The surface that this binder covered, on a DUF488 domain-containing protein, was made largely of loops, with a helical stretch alongside. It was rich in arginines and lysines, with aromatic side chains among them.

The target's sequence was: MDIRLKRAYDHAARSDGPRILVDRIWPRGVAKEDADIAHWLKGLAPSSELRKWFGHDPDRWPGFRDRYFKELKSDGAAEDLDLFRQILKEHKRVTLVFAAKDTDHNNAVALRDFALSDQL

The binder, a 92-residue minibinder, started as: SAREDFLKAAARFDIIDENFTEENFKKYGEALLSFAKSVLSVFAEAENPAEALKAAGFTQEDKDKLYDILLMFYEALDLDEEDLKKIRRIFR

The predicted pose of the binder on its target:
Amino acid sequence: MDIRLKRAYDHAARSDGPRILVDRIWPRGVAKEDADIAHWLKGLAPSSELRKWFGHDPDRWPGFRDRYFKELKSDGAAEDLDLFRQILKEHKRVTLVFAAKDTDHNNAVALRDFALSDQL
Amino acid sequence: SAREDFLKAAARFDIIDENFTEENFKKYGEALLSFAKSVLSVFAEAENPAEALKAAGFTQEDKDKLYDILLMFYEALDLDEEDLKKIRRIFR
């Protein structure tokens, strides 16, 4: 399974496959028509409490990842996680779209790690 | 007042956060960004921003919402690590 990551501010390409937005908030300044988002799975976004605890702090990245994995396994994410599994079965490639400036420490990175780690 | 400005910003944030549409984001996003910039300017000048918020009547729930607003726009605010460290000290 080929799961790619791309910032919402980078150009959409047909080679992206279905583009899946996994942030709670639509990326500022990106027109919906330009984003070419096939699915907006808001239920996969980290909770407000986790986002505030993380605060984009790289020192908290391992803790964010662990707590986010627990949230993905919770009932609150179950419906959108089922949809995510179905999309992955139907396509050879998908692209997770995210707004964060830190391309190494964000929820899209953590979601890809989750999906590739046999926990999906 | 500062609290009244915050209450307007919080209402706009709730509209965007709970029921995102491109129309709502175009309508309210710039005002929210402007508000967030004004908050950061106040934080830069205050000796104790956390105490100033409490003195202005901000509850913990108000502070949690304010932090959410700042994090929504952290990219548009072009915050560096020093800015984020200051913000974390105020809200953590």
């Amino acid at each position: 399974m080929d799961i790619r990551l791309k910032r919402a501010y980078d150009h959409a390409a047909r080679s992206d496959g279905p583009r899946i937005l996994v942030d709670r908030i639509w990326p500022r300044g990106v027109a919906k028509e330009d984003a070419d988002i096939a699915h907006w799975l808001k239920g996969l976004a980290p909770s407000s409490e986790l986002r505030k605890w993380f605060g984009h702090d790289p020192d908290r990245w391992p803790g964010f990842r662990d707590r986010y994995f627990k949230e993905l396994k919770s009932d609150g994410a179950a419906e959108d996680l089922d949809l995510f599994r179905q999309i992955l079965k139907e396509h050879k490639r998908v692209t997770l779209v995210f707004a964060a400036k830190d391309t190494d420490h964000n929820n899209a990175v953590a979601l890809r790690d989750f999906a590739l780690s046999d926990q999906l | 007042s500062a609290r009244e400005d915050f209450l307007k910003a919080a209402a706009r944030f709730d509209i965007i956060d709970e029921n995102f549409t491109e129309e709502n984001f175009k309508k309210y996003g710039e005002a929210l960004l402007s508000f967030a910039k004004s908050v950061l300017s106040v934080f830069a000048e205050a000796e104790n921003p956390a105490e100033a918020l409490k003195a202005a009547g901000f509850t913990q729930e108000d502070k949690d919402k304010l932090y959410d607003i700042l994090l929504m726009f952290y990219e548009a605010l072009d915050l560096d690590e020093e800015d984020l460290k200051k913000i974390r000290r105020i809200f953590r």

All structures and outcomes here were model predictions, and experiments might disagree. Each mutant was made from the incumbent, the best binder so far, and compared with it.

The mutant with glutamine in place of Asp17 was predicted to bind far more tightly than the start. In helix 1, the aspartate had formed a salt bridge with target Arg24. Glutamine instead lay against target Ile25 and Trp26 and hydrogen-bonded to the latter's backbone, suggesting that a neutral amide suited this loop. It became the incumbent.

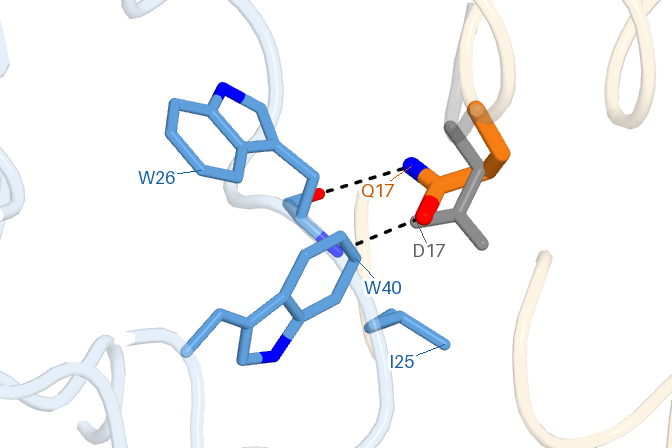
Glutamine (orange) in place of Asp17 (gray, overlaid on the new pose), with target Ile25, Trp26 and Trp40 in blue. Each close-up shows one of several predicted models, with close polar atoms joined by dashes; the text goes by what most predictions agree on, which may be fewer bonds.

With histidine in place of Asp64, predicted binding was greatly reduced. The helix 4 aspartate had touched target Ser48 and paired with target Lys52. Losing that negative charge may have mattered, but the mutant could not be placed reliably.

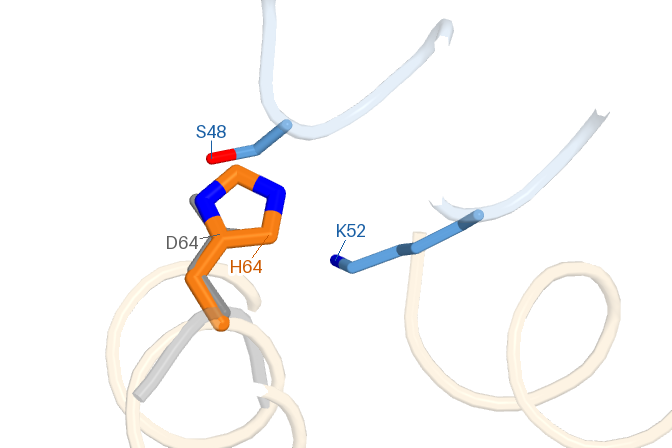
Histidine in place of Asp64, overlaid on the earlier pose beside target Ser48 and Lys52.

The effect of methionine in place of Phe20 was a large drop in modelled engagement. This loop position kept its contacts with target Trp26 and Lys32 and lost target Trp40, though that loss alone need not explain the drop.

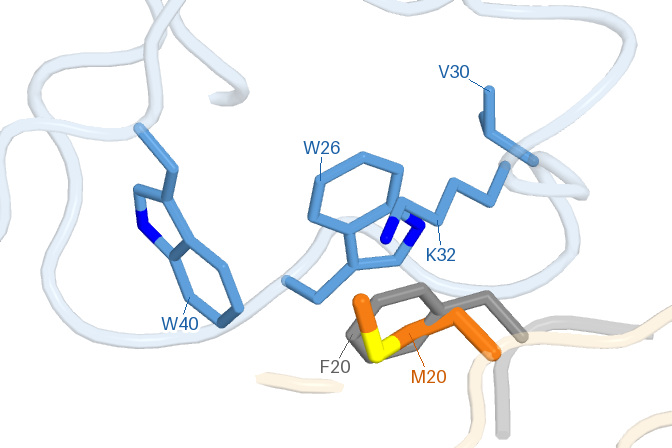
Methionine in place of Phe20, with target Trp26, Lys32 and Trp40.

The mutant with glycine in place of Met72 was expected to bind far less tightly. Methionine had rested against target Ile25 and Arg28; glycine hardly reached the target, and binder Gln17 lost its hydrogen bond. Glycine probably left a gap and may have loosened helix 4.

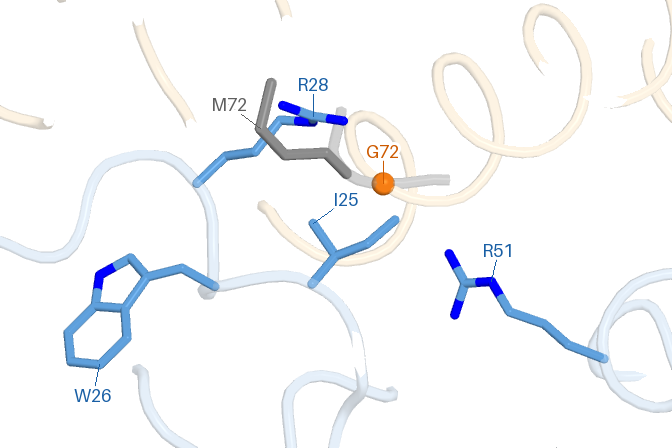
Glycine in place of Met72, with target Ile25, Arg28 and Arg51.

With serine in place of Gln17, asparagine of Phe25, aspartate of Tyr67 and phenylalanine of Ala76, computed binding fell sharply. Hydrogen bonds to the backbone of target Trp26 and Arg51 disappeared, and position 25, in helix 2, traded packing along target Arg28 to Val30 for a hydrogen bond. No single mutation could be blamed.

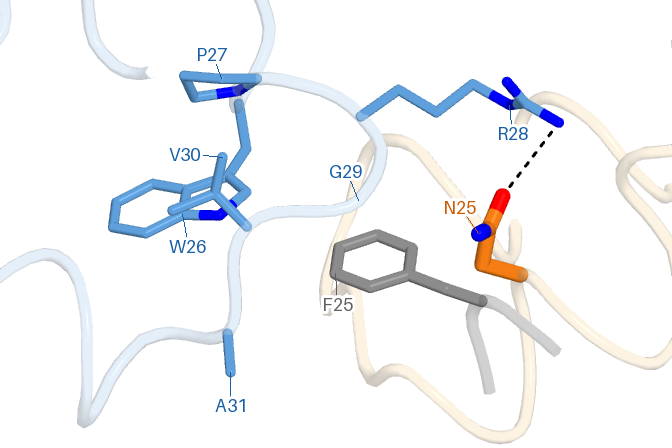
Asparagine in place of Phe25, beside the target loop from Trp26 to Ala31.

The effect of isoleucine in place of Glu22, glutamate of Asp64, alanine of Leu77 and tyrosine of Glu81 was reduced predicted engagement. Positions 64 and 81 lost their salt bridges to target Lys52 and Lys101, respectively, perhaps outweighing the isoleucine's closer contact with target Ala31.

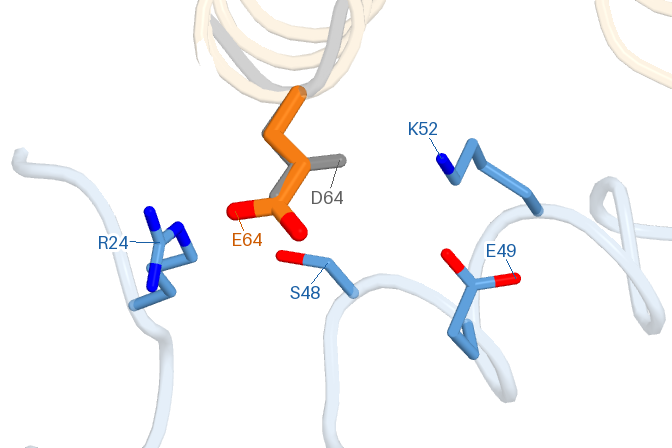
Glutamate in place of Asp64, with target Ser48, Glu49 and Lys52.

The mutant with histidine in place of Asp68, aspartate of Leu71, alanine of Phe73 and lysine of Ala76 was predicted to bind far more weakly. No trustworthy pose emerged. Plausibly, helix 4 suffered from losing an acid paired with target Arg24 and Arg51 while gaining positive charge near target Arg28.

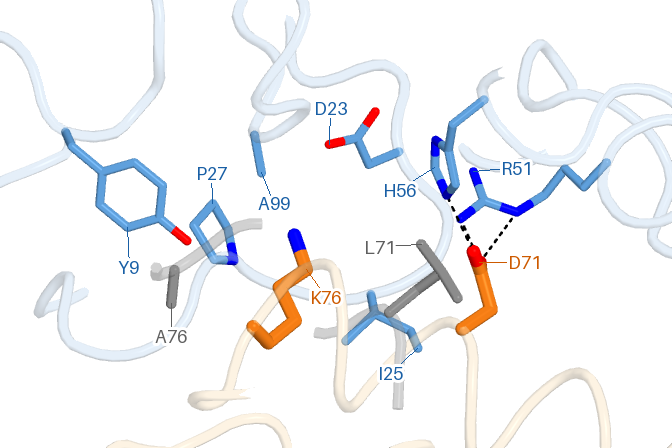
Lysine in place of Ala76 and aspartate of Leu71, with target Tyr9, Arg51 and His56.

With glutamate in place of Leu71, modelled binding was enhanced. Leucine had simply leaned on target His56. Glutamate kept that contact, hydrogen-bonded to the histidine and formed a salt bridge with target Arg51, apparently a better match for this polar patch. The mutation was carried forward.

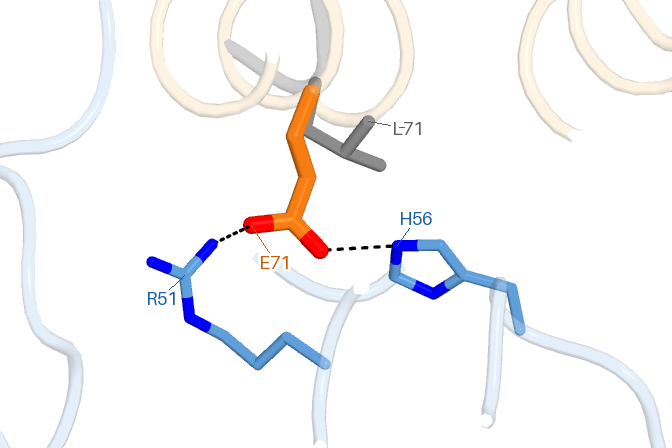
Glutamate in place of Leu71, with target Arg51 and His56.

Valine in place of Glu75 left predicted engagement comparable, and the incumbent stayed. This helix 4 position shed a charge near target Asp23 but lost contact with target His56, changes that may have cancelled. Packing against target Ala99 and Ala100 persisted.

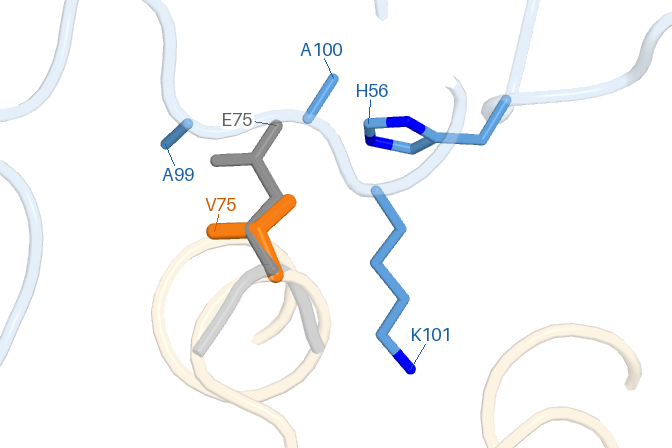
Valine in place of Glu75, with target His56, Ala99 and Ala100.

The mutant with alanine in place of Phe20, methionine of Glu75, glycine of Leu77 and serine of Leu84 was computed to bind more tightly, and became the incumbent. Methionine removed the like charge near target Asp23 while, unlike valine, still reaching target His56. The backbones of binder Tyr74 and Leu79 gained hydrogen bonds to target Lys101. Either change may have helped, though no mutation was isolated. Alanine gave up target Trp40, so that contact was dispensable here.

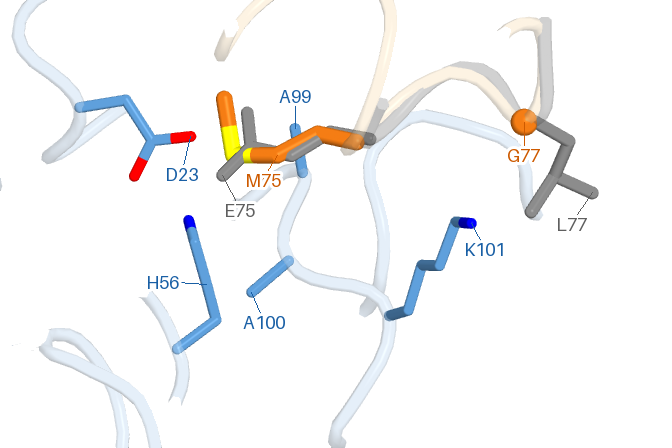
Methionine in place of Glu75 and glycine of Leu77, with target Asp23, His56 and Lys101.

With tyrosine in place of Ala20, tryptophan of Glu71, asparagine of Met72 and serine of Arg88, expected binding was much reduced. Position 71 lost its salt bridge to target Arg51, positions 71 and 72 left target Ile25, and position 88, in helix 5, released the backbone of target Gly55 and His56. Any of these could have contributed.

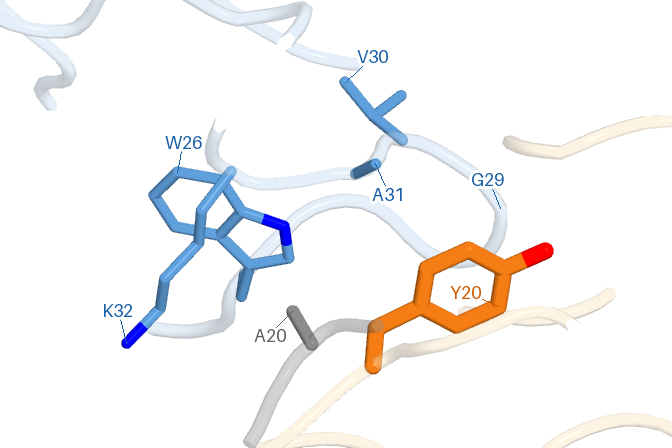
Tyrosine in place of Ala20, with target Trp26 and Gly29 to Lys32.

Glutamate in place of Asp80 had little effect on modelled engagement and was not kept. This loop aspartate had only grazed target Lys101, and glutamate found no lasting partner. Binder Leu79 lost its hydrogen bond at no evident cost.

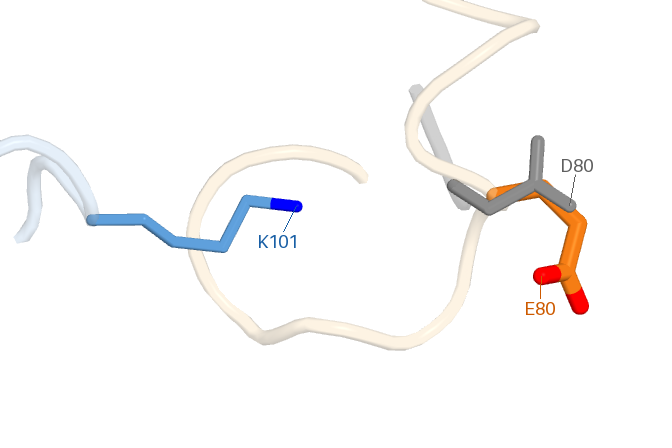
Glutamate in place of Asp80, with target Lys101.

The mutant with alanine in place of Ser38, arginine of Tyr74, tyrosine of Met75 and glutamate of Arg88 was predicted to bind less tightly. Position 74 lost target Lys101, position 88 lost its hydrogen bonds, and binder Glu71 lost its salt bridge. These seemed likelier causes than position 75, which kept its partners, or position 38, which had none.

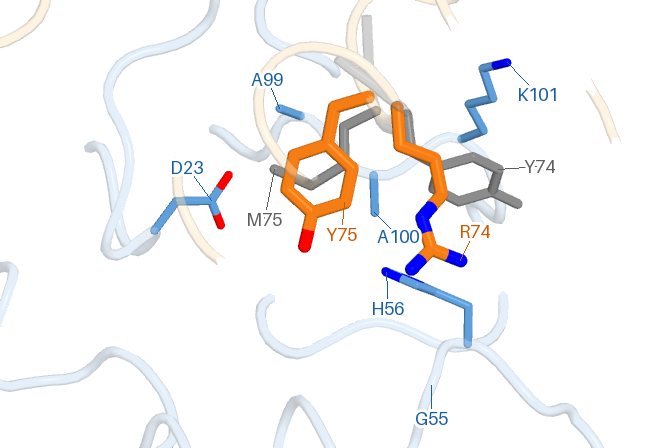
Tyrosine in place of Met75 and arginine of Tyr74, with target His56, Ala100 and Lys101.

With glutamate in place of Phe73, computed binding was maintained, and the incumbent stood. Both side chains lay against target Arg28 from helix 4. The new salt bridge to that arginine perhaps only repaid the loss of the aromatic ring.

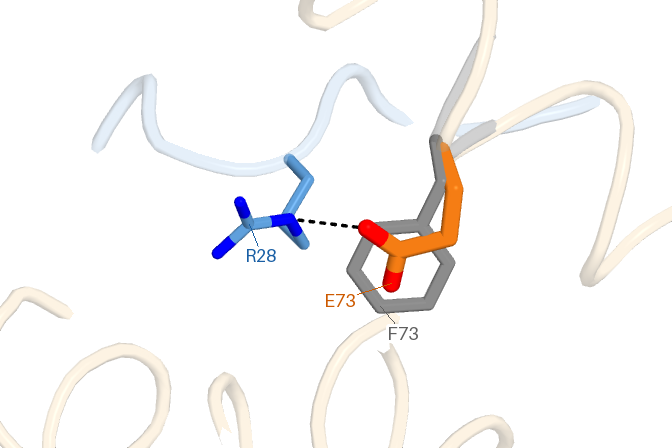
Glutamate in place of Phe73, with target Arg28.

The effect of valine in place of Gln17, threonine of Glu71, leucine of Tyr74 and glutamine of Glu81 was a steep fall in predicted engagement. The pose was too uncertain to read, but the side chains that had bonded to target Trp26, Arg51 and Lys101 were gone.

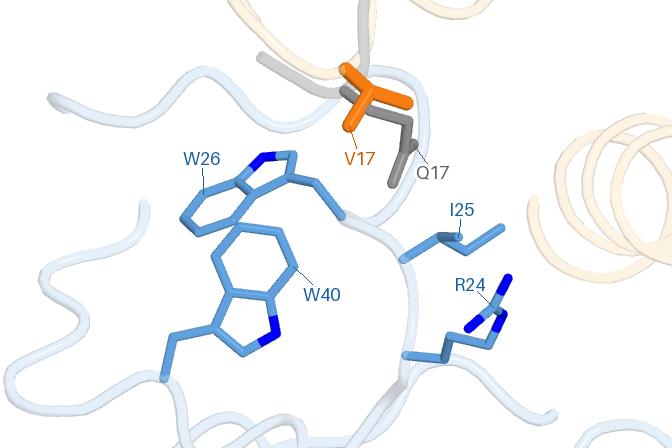
Valine in place of Gln17, with target Arg24, Ile25 and Trp26.

The mutant with proline in place of Ala20 was expected to bind about as tightly as the incumbent, which was retained. Proline preserved the contacts with target Trp26 and Lys32, including the backbone-to-backbone hydrogen bond, so the loop apparently accommodated its ring.

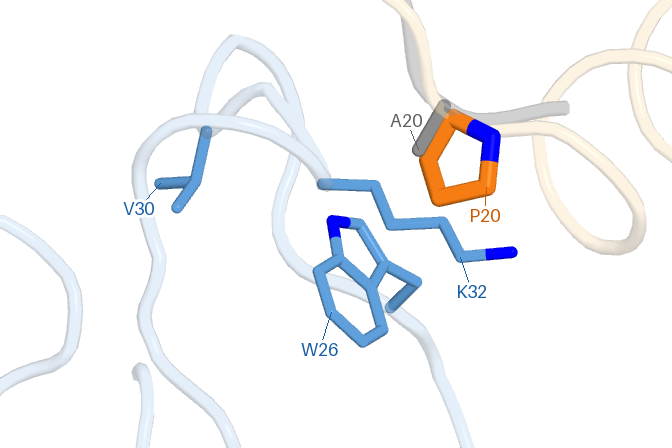
Proline in place of Ala20, with target Trp26, Val30 and Lys32.

With phenylalanine in place of Gln17, tyrosine of Ala20, glutamine of Gly77 and asparagine of Arg92, modelled binding dropped greatly. Positions 17 and 20 lost their hydrogen bonds to target Trp26 and Lys32, and the binder's terminal residue lost its salt bridge to target Asp57. New hydrogen bonds, including one to target Arg60, evidently did not compensate.

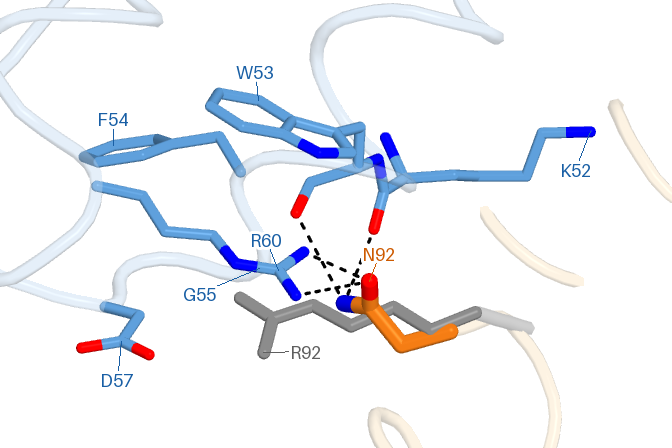
Asparagine in place of Arg92, with target Trp53, Asp57 and Arg60.

The best design overall thus carried Gln17, Ala20, Glu71, Met75, Gly77 and Ser84, and was predicted to bind far more tightly than the start, with a confidently modelled interface.

Its sequence was: SAREDFLKAAARFDIIQENATEENFKKYGEALLSFAKSVLSVFAEAENPAEALKAAGFTQEDKDKLYDILEMFYMAGDLDEEDSKKIRRIFR

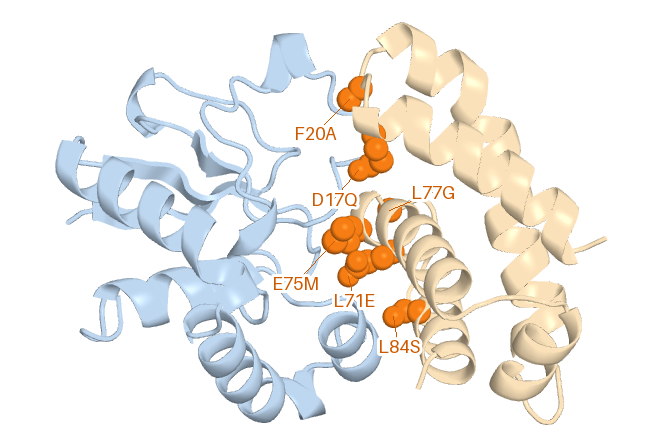
The final complex, with the target pale blue, the binder pale orange and side chains changed from the start as orange spheres.

So what did this target want? Along its loop from Ile25 to Lys32, the predictions favored a glutamine at binder position 17 to bond with the backbone, and a substantial nonpolar side chain, methionine, at 72. Binder position 20 followed no simple size rule: alanine and proline were comparable, while methionine fared far worse than phenylalanine.

On helix 4, they favored aspartate at 64 and glutamate at 71, facing target Lys52 and Arg51. Methionine suited position 75, though its benefit appeared only alongside other mutations, and position 73 accepted a ring or an acid. Support for keeping binder Phe25, Tyr67, Asp68, Tyr74, Glu81, Arg88 and Arg92 was less direct, since each changed only in combination. The predictions argued against stripping the side chain from position 72, removing acids paired with the target's basic helical stretch, and giving up hydrogen bonds to the backbone of its loops.